The target is a DUF6461 domain-containing protein from Agromyces.

Target sequence: MSGPRVNVHALLEAFGPEAGALPDCYAEGSAASDWPLLVDAFRQTGWVVRWNSDGSPVLAETAASRLADGDSIRVHPTSSVQVNFFDWGEVAFDFDLRELTDQSAADAVCDVITLVGTALGRDVRAFGEGDTNNAALCFSVTDQRIGLRPSTAG

Starting nanobody (VHH), numbered sequentially: QVQLVESGGGLVQAGGSLRLSCAASGITGEILKMGWYRQAPGKERELVAGISVYNGRTYYADSVKGRFTISRDNAKNTVYLQMNSLKPEDTAVYYCAARVDDDVIKLYWGQGTQVTVSS

Here is the predicted structure of the unmutated complex.
Amino acid sequence: MSGPRVNVHALLEAFGPEAGALPDCYAEGSAASDWPLLVDAFRQTGWVVRWNSDGSPVLAETAASRLADGDSIRVHPTSSVQVNFFDWGEVAFDFDLRELTDQSAADAVCDVITLVGTALGRDVRAFGEGDTNNAALCFSVTDQRIGLRPSTAG
Amino acid sequence: QVQLVESGGGLVQAGGSLRLSCAASGITGEILKMGWYRQAPGKERELVAGISVYNGRTYYADSVKGRFTISRDNAKNTVYLQMNSLKPEDTAVYYCAARVDDDVIKLYWGQGTQVTVSS
Repeated sequence: MSGPRVNVHALLEAFGPEAGALPDCYAEGSAASDWPLLVDAFRQTGWVVRWNSDGSPVLAETAASRLADGDSIRVHPTSSVQVNFFDWGEVAFDFDLRELTDQSAADAVCDVITLVGTALGRDVRAFGEGDTNNAALCFSVTDQRIGLRPSTAG
Repeated sequence: QVQLVESGGGLVQAGGSLRLSCAASGITGEILKMGWYRQAPGKERELVAGISVYNGRTYYADSVKGRFTISRDNAKNTVYLQMNSLKPEDTAVYYCAARVDDDVIKLYWGQGTQVTVSS
């Protein structure tokens, strides 16, 4: 039985009402040695994956060193959604809440989060504005499931 | 153009403290993250501490947790690194870095400041 997708309206509400925010995501406990695994996983998807600095294709064997030098990887799971990957001690990435205009865009972001978690075998946590310790959205590797934090607006 | 100006490096004995500061200017986009990298001779550059402008979340390398503290002055695009209980293995050039979204997301670097911890 298929489970429900993360509803786009619930997703936007979980990250707050502020359009234009860039929630940041982290693969828990990941390290520079994980970049080749992730790049190989991107290649299996058919997504457009390019270096931000010059638009060149990303190669698994050189990814970690180029990321360490400050470049970032732009990933397009769809033409309208971009996710930017960078080294921030862990595998880190962000997405733009302004791009989440429909359910298809929300599904695309969740697909990226899920790919990262499954490829690296790690929980992936996304944090909203002012949210230093409580992830608004999490992929659980144990449950193989993505989900929102229960609402705290009560 | 984005410019990062570091200060506060120097020579200190093991167990001592230093405070690094870094001011960003020439910002034409949105600063996403600010942080400190270090590079010791013969080693690769590593992120030591970072802070997300968006949510205030901090990162620390395992080797510095509990000893180093990053903070930011929101009004001045300035980030600080308080380094306590310094060890000889902390000896490195420390670089301020800012990840900025300006058409593309790019990491900008300061010139570096030397920190030397004597035993």

All structures and binding outcomes described here are computed predictions, not measurements.

## Step 1: K33P and N55S

With K33P and N55S introduced, predicted affinity falls. In CDR1, Pro33 still packs against target Phe86 and Trp88 but lacks the lysine's salt bridge to Asp24 and hydrogen bond to Tyr26, a plausible cost. In CDR2, Ser55 keeps a hydrogen bond to target Asp24. The starting design remains the current lead.

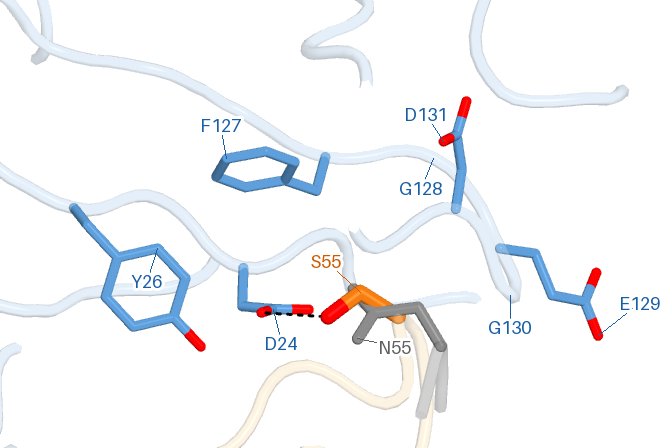
N55S near target Asp24 and Asp131, with the old side chain gray, the new one orange and target residues blue. Dashes in these pictures mark polar contacts in a single prediction; the text follows the consensus of the predictions, so the two can differ.

## Step 2: L32F and K33R

L32F with K33R is expected to weaken binding greatly, and both are dropped. Binder Phe32 rests on target Leu22 as leucine did. Arg33 pairs with target Asp24 and Asp94 but loses the bond to Tyr26. These modest changes do not explain so large a decline.

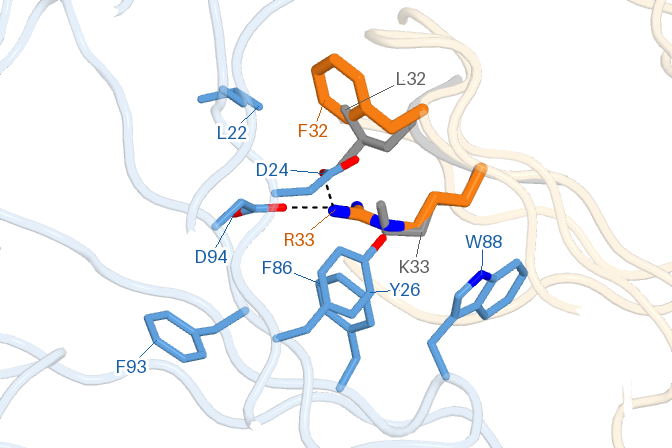
K33R and L32F near target Leu22, Asp24 and Asp94.

## Step 3: D103N and L107N

Introducing D103N and L107N into CDR3 sharply decreases predicted affinity, so neither is kept. Binder position 103 has little contact either way. Leu107 packs on target Gly70 and bonds to it backbone to backbone, whereas Asn107 offers a hydrogen bond without the packing. The backbone bond from binder Ile105 to target Ser72 also disappears, suggesting a loosened loop.

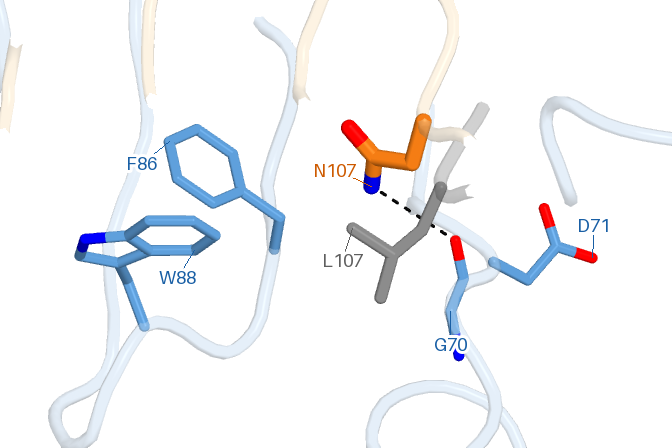
L107N near target Gly70 and Asp71.

## Step 4: N55P and V104D

Versus the current lead, the N55P/V104D variant is probably an equally good binder, and the lead stands. Pro55 trades the hydrogen bond to target Asp24 for packing on Phe127 and Thr132. In CDR3, Asp104 gives up the valine's contact with target Asn52. Either these contacts matter little or the changes offset each other.

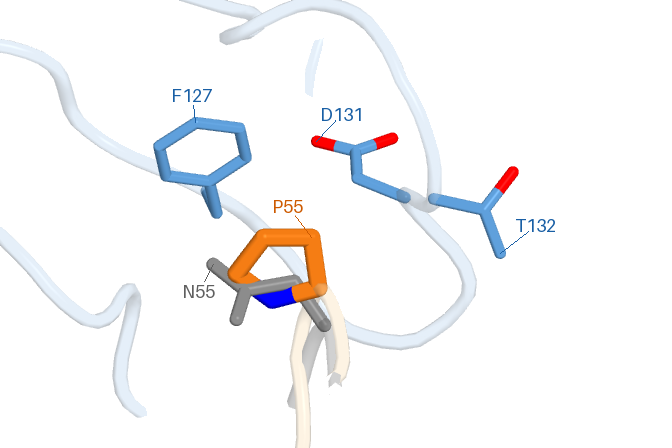
N55P near target Phe127 and Thr132, with the old binder laid onto the new pose.

## Step 5: G50A and N55I

G50A and N55I may leave the binder about as potent as the current lead in modelled binding, and are not adopted. The methyl of CDR2 Ala50 packs on target Trp88, which glycine only grazes. Ile55 exchanges the bond to target Asp24 for contact with Phe127 and Thr132, again suggesting that this bond is replaceable.

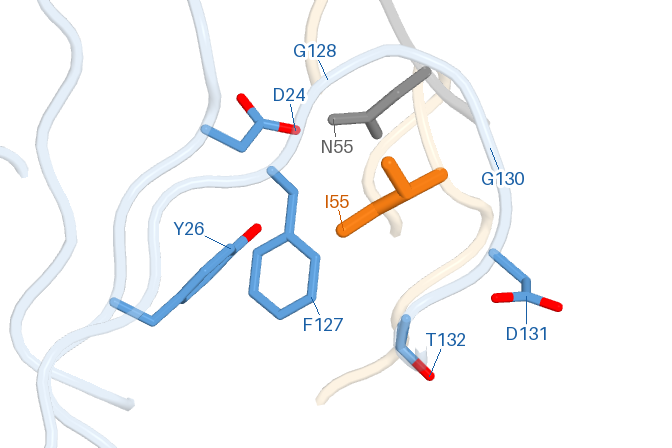
N55I near target Phe127, Gly130 and Thr132.

## Step 6: G56L and R99G

With G56L and R99G introduced, computed affinity falls steeply, and both are discarded. CDR2 position 56 only brushes target Thr132 before and after. In CDR3, Gly99 loses the arginine's packing on target Phe86 and hydrogen bond to the Gly70 backbone. The vacated space is a likely cause, although replacing Gly56 could also strain CDR2.

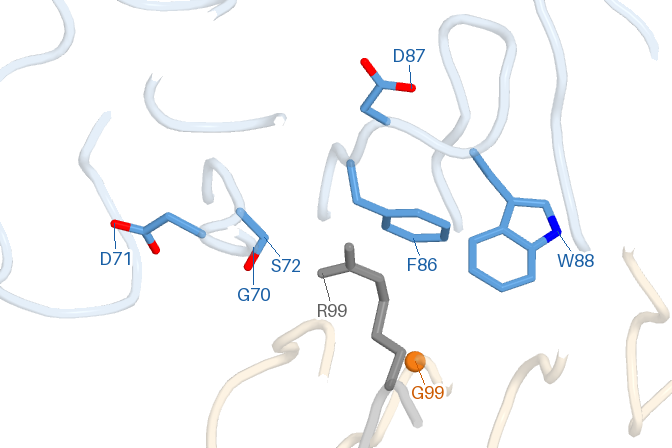
R99G near target Gly70, Phe86 and Trp88.

## Step 7: D101G and K106L

D101G with K106L is expected to leave binding about as is, and the lead is unchanged. In CDR3, Gly101 loses a marginal contact with target Leu22, while Leu106, like the lysine, only skims target Gly70. Neither original side chain appears to contribute much.

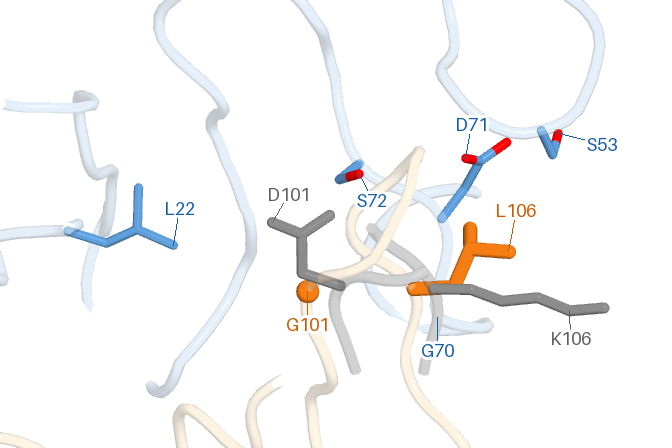
K106L and D101G near target Leu22, Gly70 and Asp71.

## Step 8: N55L and Y59F

Introducing N55L and Y59F decreases predicted affinity, and the pair is set aside. Leu55 leaves target Asp24 for Phe127 and Thr132, much as proline and isoleucine do, and CDR2 Phe59 keeps the tyrosine's packing on target Gly89. Binder Lys33 loses its bond to target Tyr26, which may contribute, but the responsible edit is unclear.

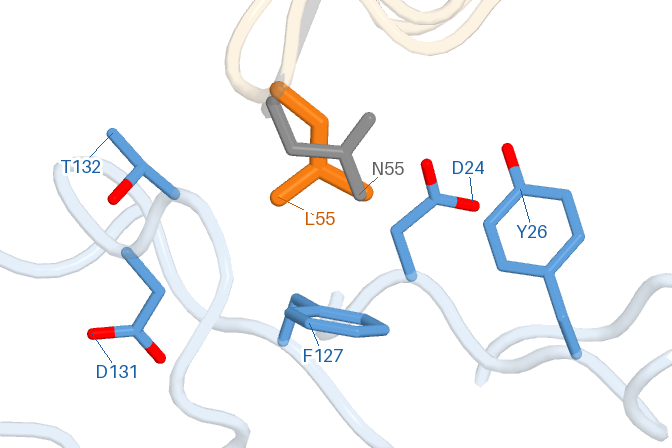
N55L near target Phe127 and Thr132, with the old binder laid onto the new pose.

## Step 9: I105L and K106R

Versus the current lead, the I105L/K106R variant is predicted to be the stronger binder, and it becomes the new lead. Leu105 keeps the backbone bond to target Ser72 while its packing shifts from Asn84 to Asn52. Arg106 reaches beyond the lysine, packing on target Ser53 and Asp71 and hydrogen bonding to the Asp69 backbone. Either edit could seat CDR3 more firmly.

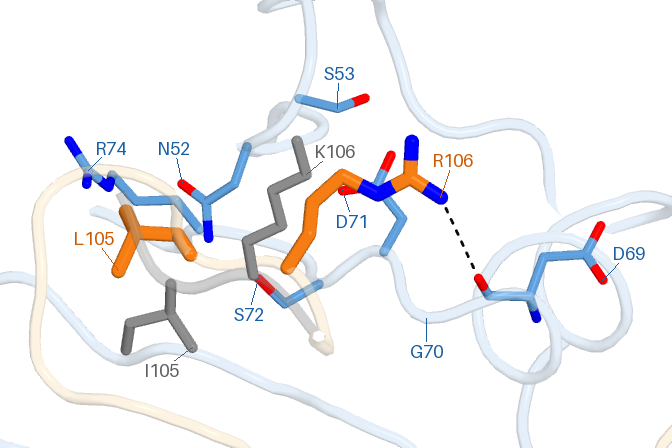
I105L and K106R near target Asn52, Ser53, Asp69, Asp71 and Ser72.

## Step 10: K33Y and N55W

K33Y and N55W may make the binder far less potent in modelled binding, and neither is retained. Tyr33 packs on target Trp88 but loses the lysine's contacts with Asp24, Tyr26 and Phe86. Bulky Trp55 keeps a hydrogen bond to target Asp24, while binder Leu32 and Tyr54 lose their packing on target Leu22. Crowding and the uncompensated loss of a salt bridge are both plausible causes.

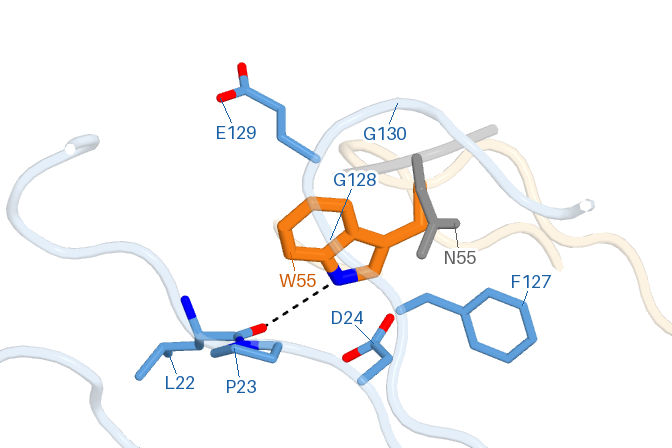
N55W near target Asp24, Gly128 and Glu129.

## Step 11: L32P and R99G

With L32P and R99G introduced, predicted affinity drops heavily, and the lead stands. In the lead, Leu32 packs on target Leu22, while Arg99 packs on Phe86 and now pairs with Asp94. The variant cannot be placed reliably on the target, so its contacts are unknown. The outcome echoes the earlier R99G variant, though proline may also distort CDR1.

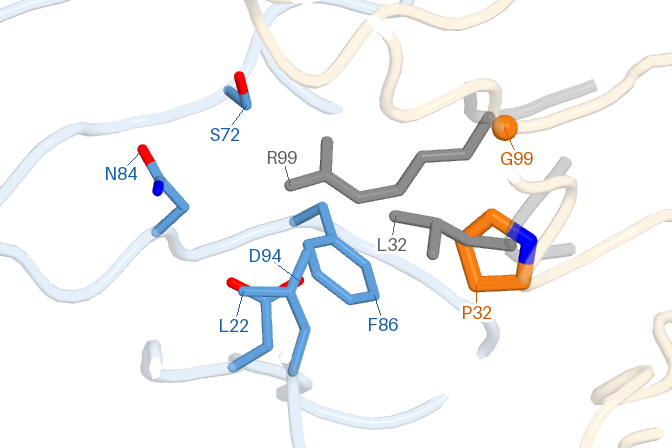
R99G and L32P near target Leu22, Phe86 and Asp94.

## Step 12: G50L and L105N

G50L with L105N is expected to weaken binding severely, and both are rejected. Polar Asn105 bonds to target Gln82, abandoning the packing on Asn52 and the backbone bond to Ser72. Leu50 packs on target Trp88 but may crowd binder Lys33, which loses contact with target Tyr26 and Phe86.

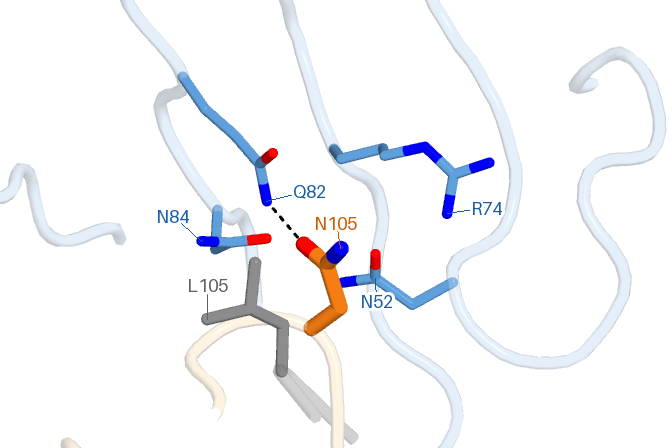
L105N near target Asn52 and Gln82, with the old binder laid onto the new pose.

## Step 13: R57V and L105F

Introducing R57V and L105F lowers computed affinity, so the lead is unchanged. In CDR2, the long Arg57 side chain lies against target Tyr26 and Phe127, which valine scarcely reaches. Phe105 keeps the leucine's contacts and adds target Arg74 and Asn84. The shortened residue 57 is a likely cost, but the larger ring at 105 may also fit poorly.

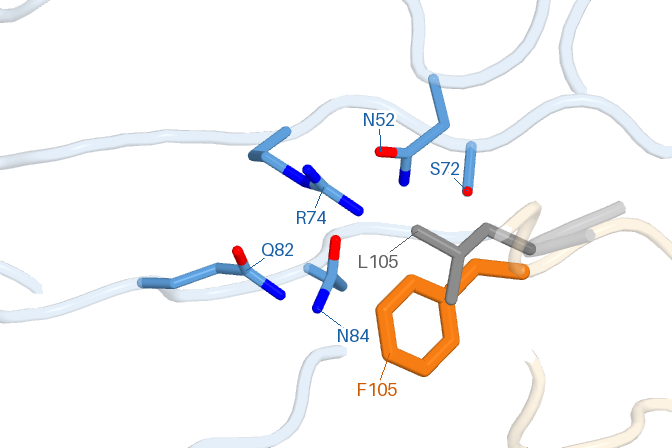
L105F near target Asn52, Arg74 and Asn84.

## Step 14: K33F and Y54R

Versus the current lead, the K33F/Y54R variant probably binds more strongly in the model, and it takes over as lead. Phe33 retains only the lysine's packing on target Trp88. In CDR2, Arg54 keeps the tyrosine's contacts with target Leu22, Glu129 and Gly130 and adds salt bridges to Asp24 and Asp94. Binder Ser52 now bonds to target Tyr26. Arg54 thus seems to inherit the charge-pairing role of Lys33, a compensation missing from the K33P and K33Y variants.

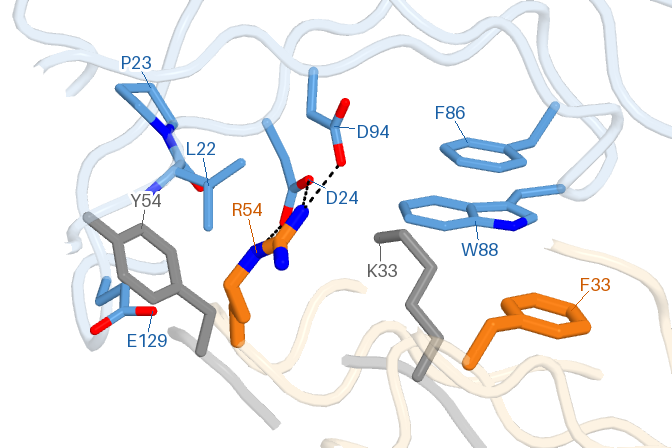
Y54R and K33F near target Asp24, Trp88 and Asp94.

## Step 15: F33A and L107I

F33A and L107I may render the binder much less potent in predicted binding, and neither is carried forward. Ala33 still touches target Trp88, though with far less surface, and binder Ser52 loses its contacts with target Tyr26 and Trp88. Ile107 preserves the interactions with target Gly70 and also reaches Trp88. The missing ring is the likelier cause, although the edits are not tested separately.

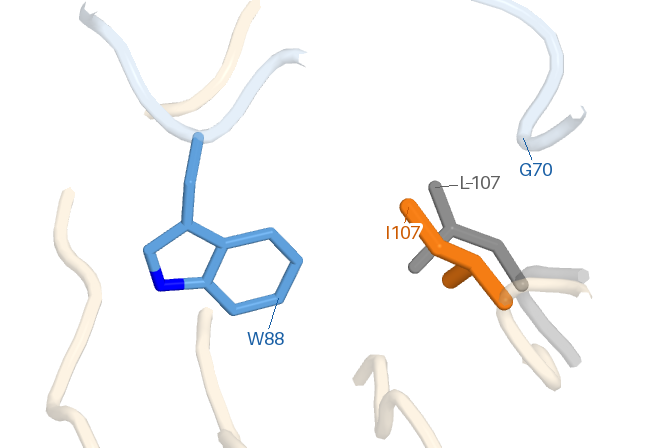
L107I near target Gly70 and Trp88.

## Step 16: E30R and R99F

With E30R and R99F introduced, predicted affinity rises, and the variant becomes the current lead. In CDR1, Arg30 turns an unfavorable like-charge approach to target Glu129 into a salt bridge. Phe99 gives up the arginine's bond to the target Gly70 backbone but packs on Ser72, Phe86 and Trp88. Taken with the R99G variants, this suggests that position 99 needs bulk more than charge.

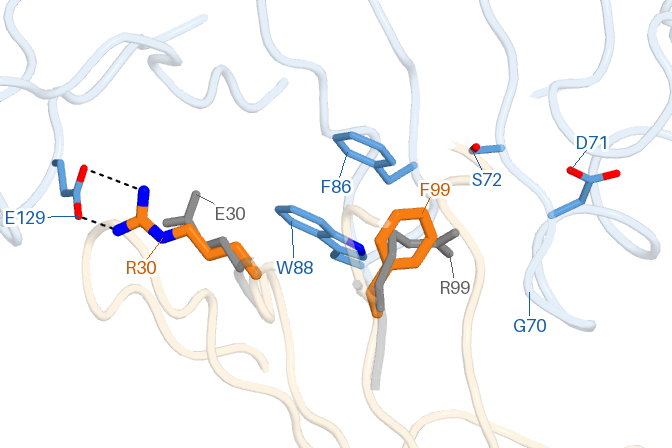
R99F and E30R near target Ser72, Phe86, Trp88 and Glu129.

## Step 17: R54N and L105F

R54N with L105F is expected to weaken binding, and both are dropped. Neutral Asn54 keeps contact with target Glu129 and Gly130 but loses the packing on Leu22 and the salt bridges to Asp24 and Asp94. Phe105 lacks the contact that leucine now makes with target Phe86. The lost charge pairing probably matters, though L105F also appears in the weaker variant of step 13.

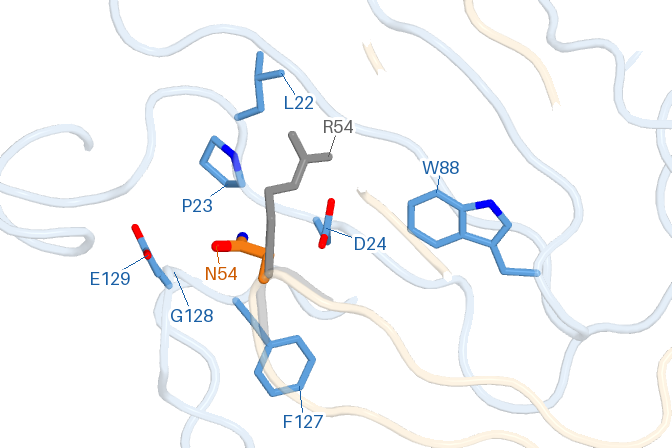
R54N near target Leu22, Asp24 and Glu129.

## Final design and target preferences

The best design, from step 16, carries E30R, K33F, Y54R, R99F, I105L and K106R. It has a confidently modelled interface and is predicted to bind far better than the start.

Final sequence: QVQLVESGGGLVQAGGSLRLSCAASGITGRILFMGWYRQAPGKERELVAGISVRNGRTYYADSVKGRFTISRDNAKNTVYLQMNSLKPEDTAVYYCAAFVDDDVLRLYWGQGTQVTVSS

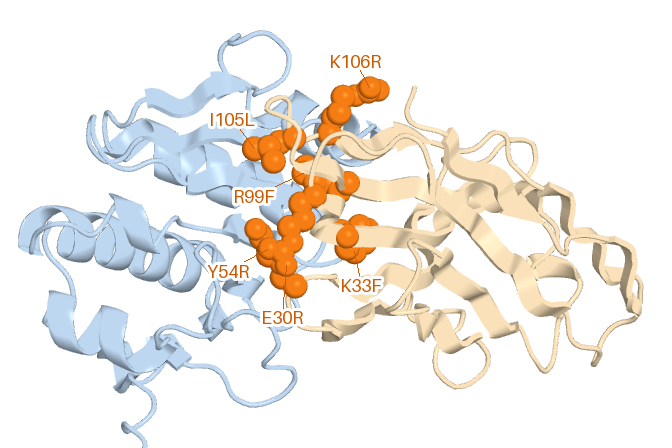
The final complex, with the target pale blue, the binder pale orange and side chains that differ from the start as orange spheres.

Because every edit comes in a pair, individual preferences are inferences. The predictions favor positive charge facing the target's acidic residues: binder Arg54 at Asp24 and Asp94, Arg30 at Glu129, and Arg57 along Tyr26, reaching Glu28 and Glu90. They also favor phenylalanines at binder positions 33 and 99 to cover the aromatic patch of target Phe86 and Trp88, provided another residue pairs with Asp24.

In CDR3, the predictions favor leucines at 105 and 107, which combine packing with backbone bonds to target Ser72 and Gly70. Binder Arg106 is less certain, since its contacts do not persist in the final model, and positions 101 and 104 appear tolerant. The changes to avoid are shrinking binder residues 33, 57 or 99, placing asparagine at 105 or 107, adding much bulk at 50 or 55, and leaving target Asp24 without a positive partner.